User: The target is an Rrf2 family transcriptional regulator from the Patescibacteria group. What site does my minibinder face?

Target: MKEILKISSKTHHAVMMVSFLAGYKAKSATPTTLISKYLKLSQRYLEQVAKQLKKAGIIESYRGSAGGYRLKKKNVSMLDIIEAIEGPIKILHCVGGACNIRHKCPSKDIWPKMQKEITKSLSKIKIV

Starting binder: SDPLEEALEMAEKADEKNMEKVFKKLVSLAEELNRRIESGSLSTEEKIYYTVMIAHAFLVLLDRFEKIFKKELEKS

Structure prediction before any mutation:
């Protein structure tokens, strides 16, 4: 069973887009039409994905008929892409010290550490 | 069997007793993936597939962690 149930289609396509930009011509803008053709995604959908990647500072756009996208960030991790598309990974209130039942939580020491380490591990998976 | 598929199944079934073991296994797989990416031994398709699968497994484990944590709060 090789389903990608927890990763949205949009996140998957964002990984594909970033990987393509890194491999094609890292220093040059890549035309939207070429990206659309290679990834087999509509230009409208590709622009929706690109909007979120631009907002996160991962890619930048160029205008005009020869316009397109290129990488802006030199080191792009899987965490960068996940957070660009899905938003920041939620941190439990107890980790932030705002929990009024912290002393009653039987797993208070393990869960904040594990959540932090999962986030750290995703940041080590390099796309670029 | 594929170690990555096995790790994903473990993450889907993770509980309080084995959460740390599953996490350490995913970290080990991510480190191996990074080594192979840096060595250039993976095709672009392989990089995308393994990166997405490992990220998926980490997110599944995080979701299990949050559910267990919320359940423990309800018991108190």
């Amino acid at each position: 069973m090789k389903e990608i149930l927890k990763i949205s289609s949009k996140t998957h396509h964002a990984v594909m887009m970033v990987s393509f930009l890194a491999g094609y011509k890292a220093k040059s803008a890549t035309p939207t039409t070429l990206i659309s053709k290679y990834l087999k995604l509509s230009q409208r959908y590709l622009e929706q994905v690109a909007k979120q990647l631009k907002k996160a500072g991962i890619i930048e756009s160029y205008r005009g008929s020869a316009g397109g996208y290129r990488l802006k960030k030199k080191n792009v991790s899987m965490l960068d892409i996940i957070e660009a598309i899905e938003g920041p990974i939620k941190i439990l209130h107890c980790v932030g010290g705002a929990c009024n039942i912290r002393h009653k939580c039987p797993s208070k020491d393990i869960w904040p550490k594990m959540q932090k380490e999962i986030t750290k591990s995703l940041s080590k998976i390099k796309i670029v | 069997s594929d170690p990555l598929e096995e790790a994903l199944e473990m993450a889907e079934k993770a509980d309080e007793k084995n959460m740390e073991k599953v996490f350490k296994k995913l970290v080990s797989l991510a480190e191996e993936l990074n080594r192979r990416i840096e060595s250039g031994s993976l095709s672009t398709e392989e990089k995308i597939y393994y990166t997405v699968m490992i990220a998926h497994a980490f997110l599944v484990l995080l979701d299990r962690f949050e559910k267990i944590f919320k359940k423990e709060l309800e018991k108190s």

Reply: The site is a largely hydrophobic surface of helices and loops, with some polar and charged residues. The 76-residue binder meets it mainly through helix 3, supported by helix 2. All structures and outcomes here come from computational prediction rather than laboratory measurement.

User: Call the best design so far the reference. Mutations are always in the binder, and the partners they touch are in the target. What does A55N do?

Reply: Ala55, in helix 3, rests against target Met78. The mutant comes out behind the starting design in the prediction. Asn55 cannot be placed reliably, so contacts offer no explanation, though a larger, polar group may fit poorly beside methionine.

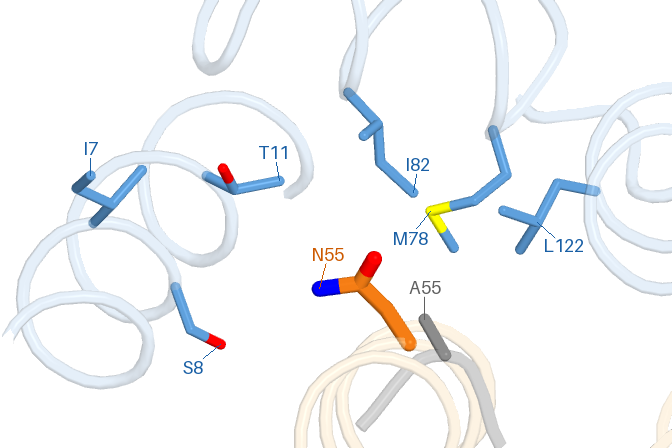
A55N near target Met78 and Ile82, with the old side chain gray, the new one orange and target residues blue. The close-ups each come from a single predicted structure, whose polar contacts are dashed; the text counts only contacts that most of the models share.

User: What about V52E?

Reply: Val52, in helix 3, touches target His12. Predicted affinity increases, and V52E enters the reference. Glu52 keeps that contact, adds a hydrogen bond to His12 and reaches Ile7. Its longer side chain probably helps by bringing a polar partner to the histidine.

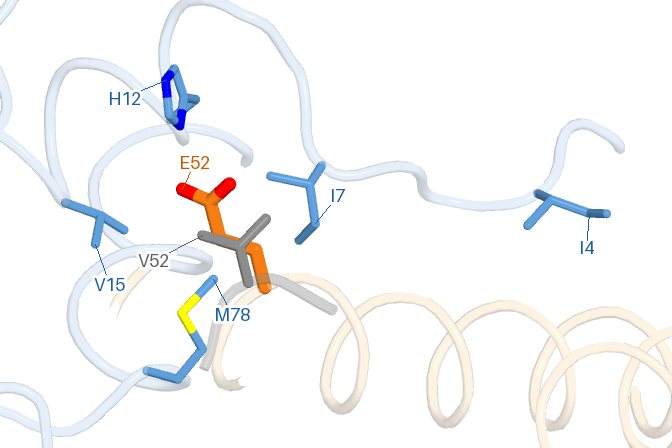
V52E with target Ile7, His12 and Met78.

User: And L59D?

Reply: Leu59, in helix 3, only grazes target Ile7, Ile82, Ile89 and Leu122. The mutation is predicted to diminish binding greatly. The binder shifts, leaving Asp59 loosely near target Ile4, Leu5 and Lys6, and contacts with target Ile127 disappear. A charge is probably costly in the hydrophobic space leucine occupies.

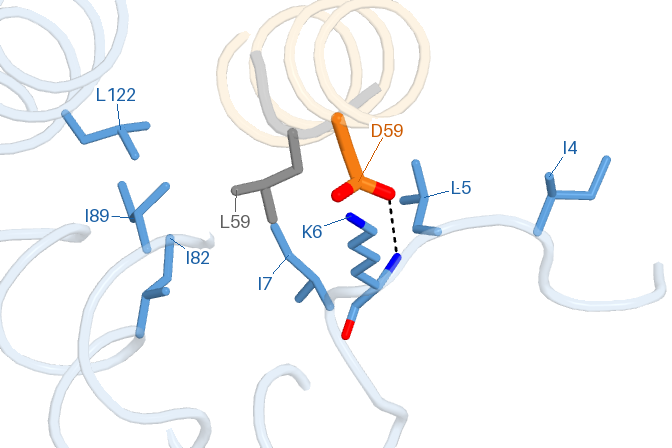
L59D among target Lys6, Ile7, Ile82 and Leu122.

User: How do R64Q and F65M fare together?

Reply: Both sit in helix 3, where Arg64 has no lasting partner and Phe65 touches target Ile110, Trp111 and Met114. The pair comes out ahead in the prediction and is carried forward. Gln64 stays free, Met65 retains Trp111 and Met114, and binder Ile68 gains contact with Trp111. Flexible methionine may fit this patch better, but neither mutation is tested alone.

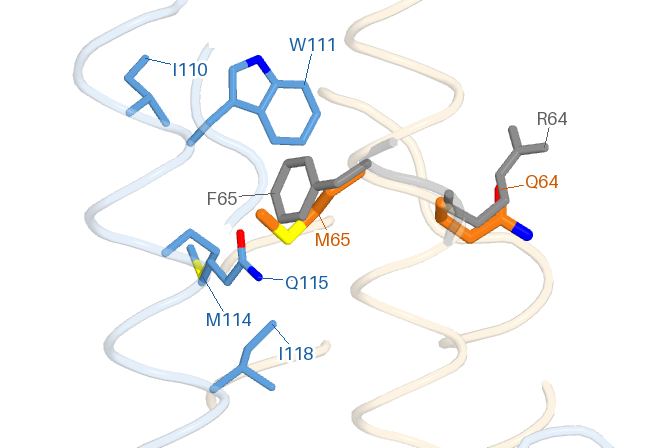
R64Q and F65M with target Ile110, Trp111 and Met114.

User: What happens with E5S and I54M?

Reply: Glu5, in helix 1, has no regular partner, while Ile54, in helix 3, meets target Ile125. Predicted affinity is about the same, so the reference stands. Ser5 remains free and Met54 only brushes Ile125. New contacts elsewhere, with target Val15 and Ile118, may compensate.

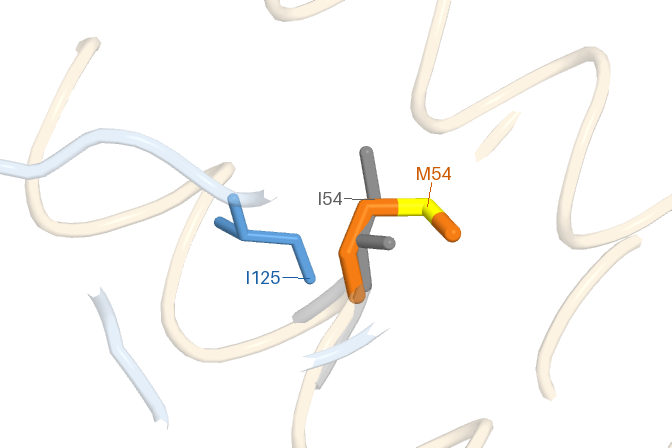
I54M beside target Ile125.

User: What does F69Q do?

Reply: Phe69, late in helix 3, lies against target Cys105 and Trp111. The mutant comes out level in the prediction and is not kept. Gln69 instead contacts target His93 and hydrogen-bonds to its backbone, perhaps an even trade for the aromatic packing.

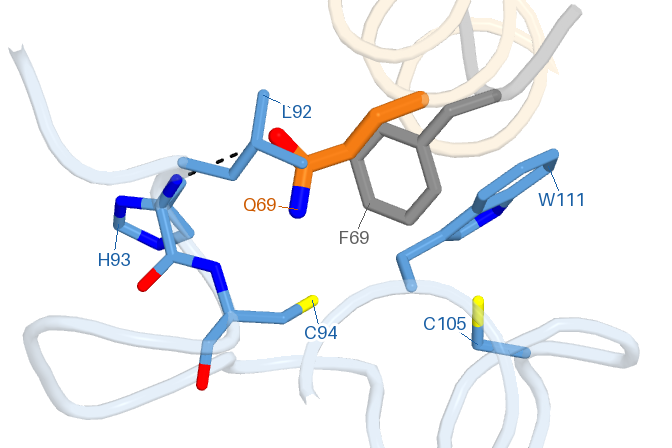
F69Q with target His93, Cys105 and Trp111.

User: How about N34H with F58I?

Reply: Asn34, in helix 2, hydrogen-bonds to the target backbone at Lys124 and Lys126. Phe58, in helix 3, covers target Ile118, Ser121, Leu122 and Ile125. This design is expected to be a much weaker binder. His34 bonds only to Lys124, and Ile58 keeps only Ile118 and Leu122. Either loss could contribute.

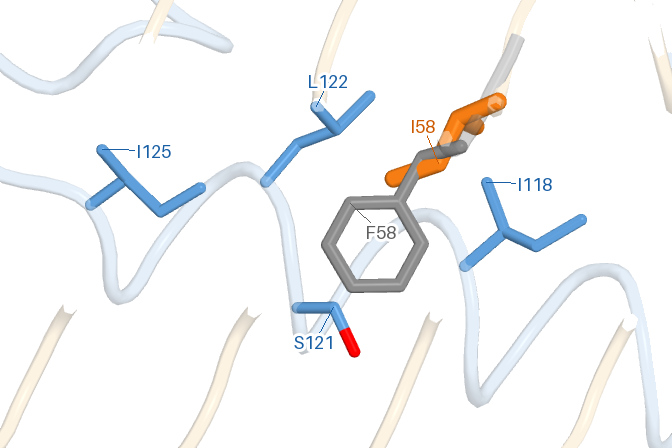
F58I facing target Ile118, Ser121, Leu122 and Ile125.

User: And N34Q with L62V?

Reply: Asn34 makes those same backbone bonds, and Leu62, in helix 3, touches target Gln115 and Ile118. Predicted affinity decreases. Gln34 bonds only to Lys126, while Val62 keeps Ile118 and exchanges Gln115 for Ile91. Both preserve the original chemistry, so altered reach or shape is a plausible cause.

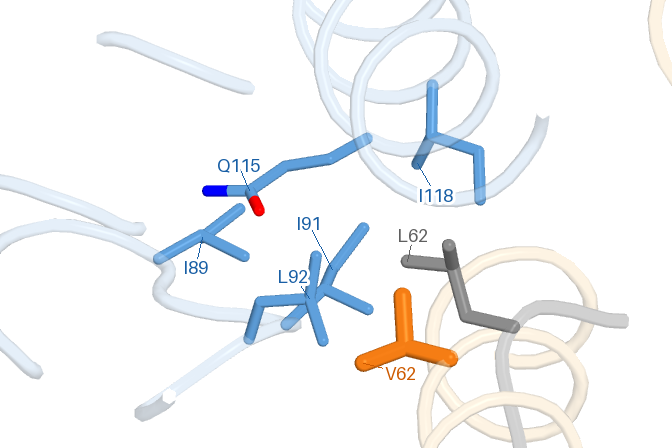
L62V with target Ile91, Gln115 and Ile118.

User: What comes of H56S?

Reply: His56, in helix 3, lies along target Leu5 and Lys6 and hydrogen-bonds to the Lys6 backbone. Predicted binding holds steady, and the reference stays. Ser56 preserves the hydrogen bond without the packing, suggesting that the ring is dispensable.

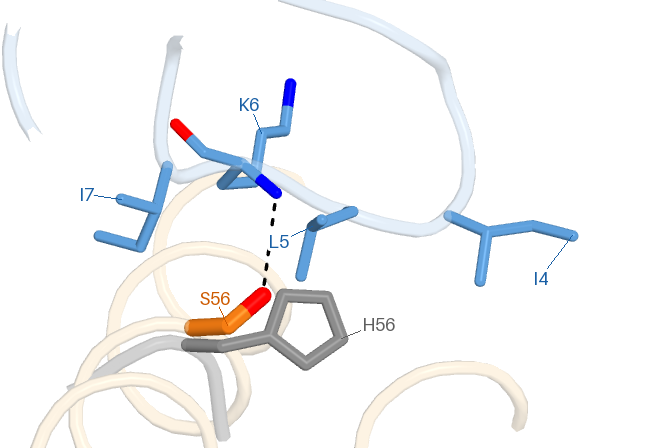
H56S beside target Leu5 and Lys6.

User: What about F23K plus L59W?

Reply: Phe23, in helix 2, contacts target Met114, Glu117 and Ile118, and Leu59 now touches target Lys6. The pair comes out far behind in the prediction. Lys23 keeps its neighbors and forms a salt bridge with Glu117, while Trp59 adds Ile82. However, binder Glu20 ends up near the like-charged Glu117. That repulsion, a charge on a hydrophobic patch or tryptophan's bulk could outweigh the gains.

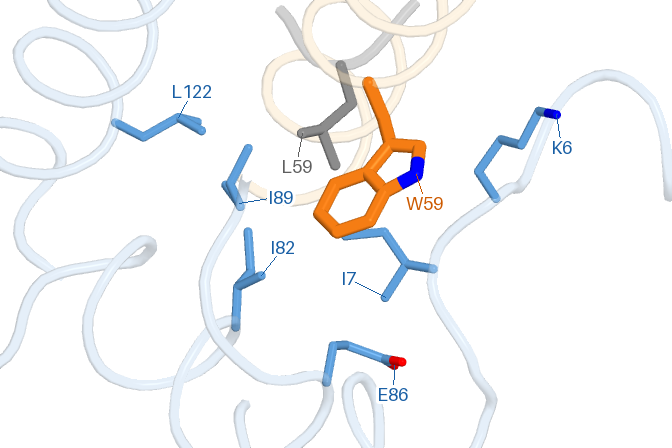
L59W with target Lys6, Ile82 and Ile89.

User: How does the trial with N34A and E66D go?

Reply: Asn34 bonds to the target backbone at Lys124 and Lys126, and Glu66, in helix 3, touches target Leu92. Predicted affinity is essentially unchanged, and neither is kept. Ala34 loses both bonds, while Asp66 still meets Leu92. New packing elsewhere may compensate, so lost Asn34 bonds alone may not explain the earlier setbacks.

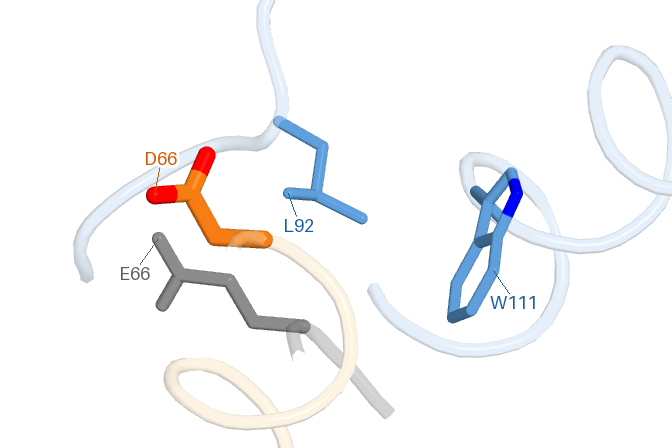
E66D near target Leu92 and Trp111.

User: What do T44R and T51A do?

Reply: Early in helix 3, Thr44 skims target Ser19, and Thr51 contacts target Ile125 and Ile127. Together they are predicted to boost binding, and both join the reference. Arg44 lies against Ser19 and hydrogen-bonds to target Tyr38. Ala51 makes only faint contacts, while binder Glu52 gains target Met78. Arginine's reach may help, as may the room alanine leaves, but their effects cannot be separated.

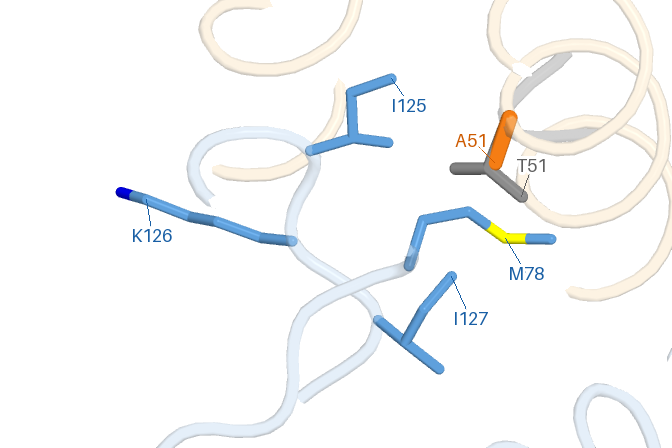
T51A with target Met78, Ile125 and Ile127.

User: And I48W with M53V?

Reply: In helix 3, Ile48 nestles against target Val15, Met16 and Ser19, while Met53 has no consistent partner. Predicted affinity decreases sharply. Trp48 loses Ser19, Val53 stays free, and binder Glu52 loses target Ile7 and Met78. The large ring may disturb how the helix sits, though M53V could also matter.

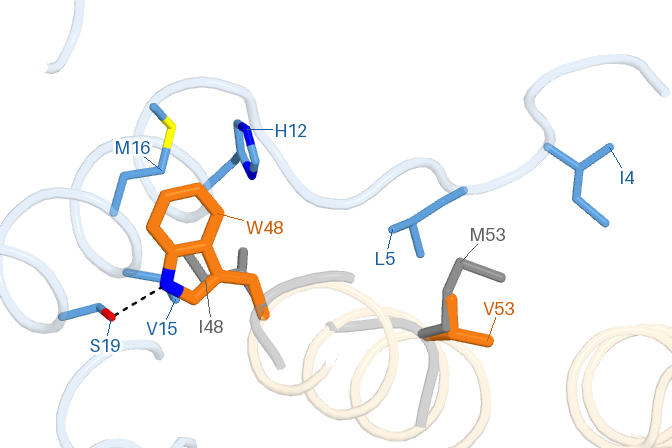
I48W and M53V with target Val15, Met16 and Ser19.

User: What about L73A?

Reply: Leu73, near the end of helix 3, touches target Ile101. The prediction is about even, leaving the reference in place. Ala73 still reaches Ile101, so a large side chain seems unnecessary.

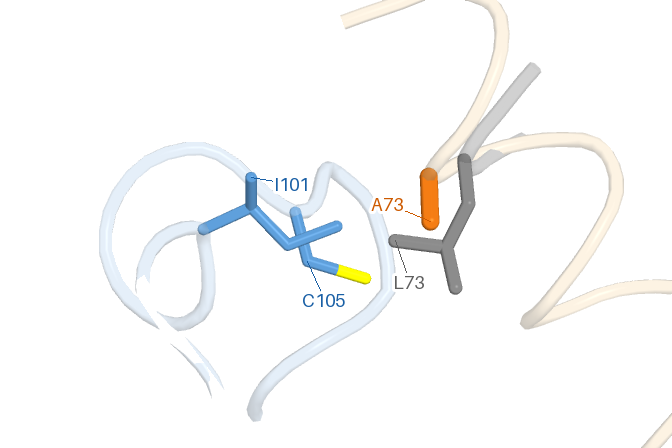
L73A near target Ile101 and Cys105.

User: How do F58G and D63Q fare?

Reply: Phe58 rests on target Ile118, Ser121 and Leu122, and Asp63, also in helix 3, forms a salt bridge with target Lys6. The mutant is expected to be a weaker binder. Gly58 hardly reaches Ile118, and Gln63 loses the bridge, only grazing target Leu5. Both losses may count, and glycine may also loosen the helix.

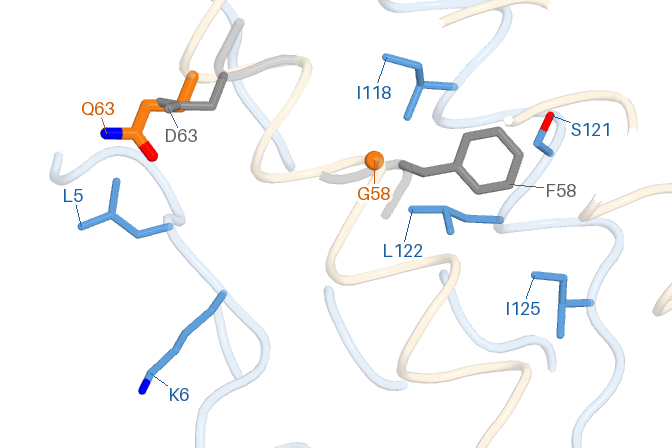
F58G and D63Q with target Lys6, Ile118 and Leu122.

User: And F58S with D63R?

Reply: These replace the same aromatic contact and salt bridge. The design comes out behind in the prediction. Ser58 touches only target Leu122, and Arg63 just brushes target Ile91. Serine probably covers too little surface, and arginine cannot supply the negative charge that pairs with target Lys6.

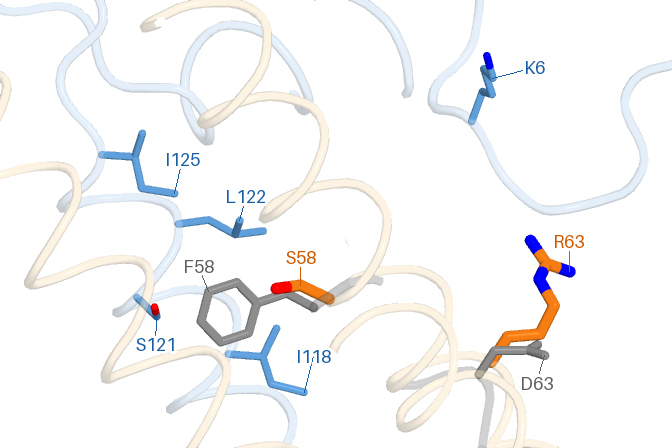
F58S and D63R with target Lys6, Ile118 and Leu122.

User: What happens when L59W comes with I68V?

Reply: Leu59 touches target Lys6, while Ile68, in helix 3, has no stable partner in this reference. The pair is predicted to diminish binding. Val68 stays free, and Trp59 reaches target Leu5, Ile82, Ile89 and Leu122. Meanwhile, binder Asn34 and Glu38 lose their polar links to target Lys126. Fitting tryptophan may therefore cost contacts elsewhere.

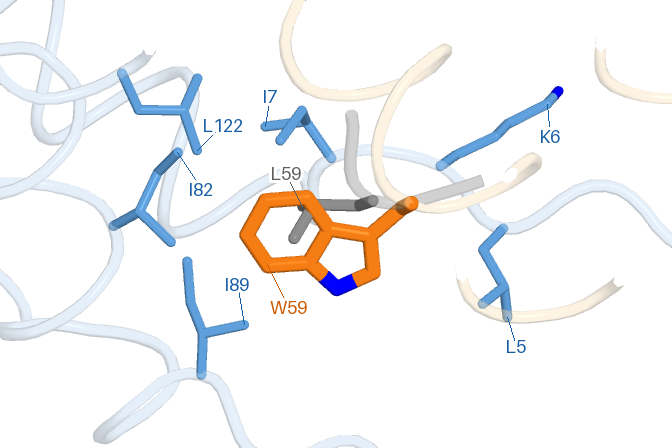
L59W among target Leu5, Ile82, Ile89 and Leu122.

User: What does F69Q do in the current reference?

Reply: Here Phe69 contacts target Leu92, Cys94, Cys105 and Trp111. Predicted affinity stays about the same, and the mutation is not kept. Gln69 only skims Leu92 and Trp111, but binder Glu16 and Met19 gain contact with Trp111, possibly offsetting the loss.

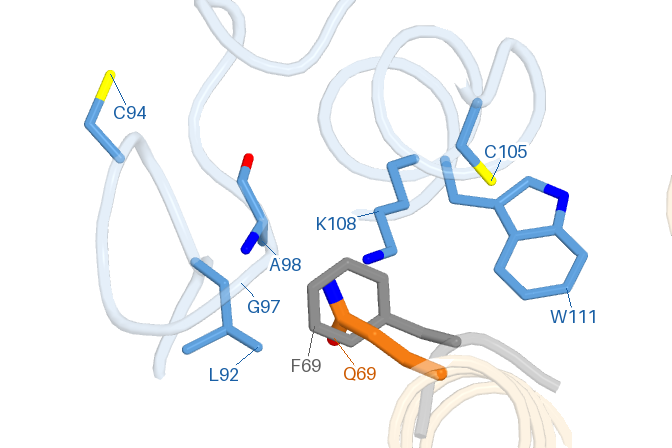
F69Q with target Leu92, Cys94, Cys105 and Trp111.

User: Which design is best overall?

Reply: The one carrying T44R, T51A, V52E, R64Q and F65M. It is expected to be a much stronger binder than the start, and its interface is modelled with confidence.

Final binder: SDPLEEALEMAEKADEKNMEKVFKKLVSLAEELNRRIESGSLSREEKIYYAEMIAHAFLVLLDQMEKIFKKELEKS

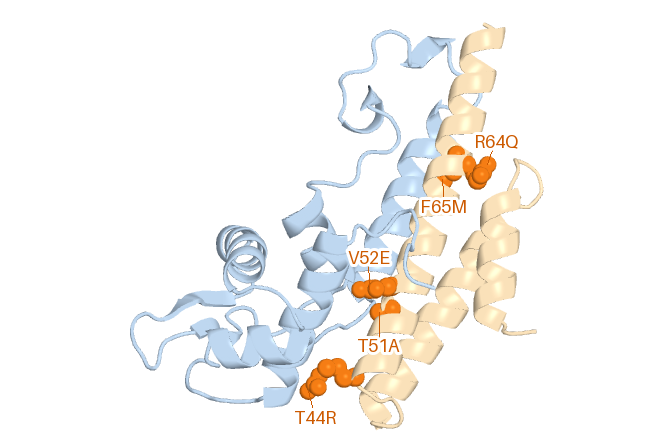
The final complex, with the target pale blue, the binder pale orange and side chains changed from the start as orange spheres.

User: What does this target want from a binder?

Reply: The predictions favor a hydrophobic face with well-matched side chains. Binder Ile48 meets target Val15 and Met16, and the small Ala55 sits against target Met78. Binder Phe23, Phe58 and Leu62 gather around target Ile118, while Met65 covers target Trp111 and Met114.

Around that face, they favor polar groups that reach a partner. The clearest case is binder Glu52 with target His12. The best design also pairs binder Arg44, Asp63 and Glu38 with target Tyr38, Lys6 and Lys126, respectively, although Arg44, like Met65, is supported only as part of a double mutation. Binder positions 56, 69 and 73 tolerate the smaller or more polar residues tried.

The predictions argue against asparagine at binder position 55 and especially aspartate at 59. Paired mutations also caution against tryptophan at 48 or 59, lysine at 23, shrinking Phe58 and removing the negative charge at 63.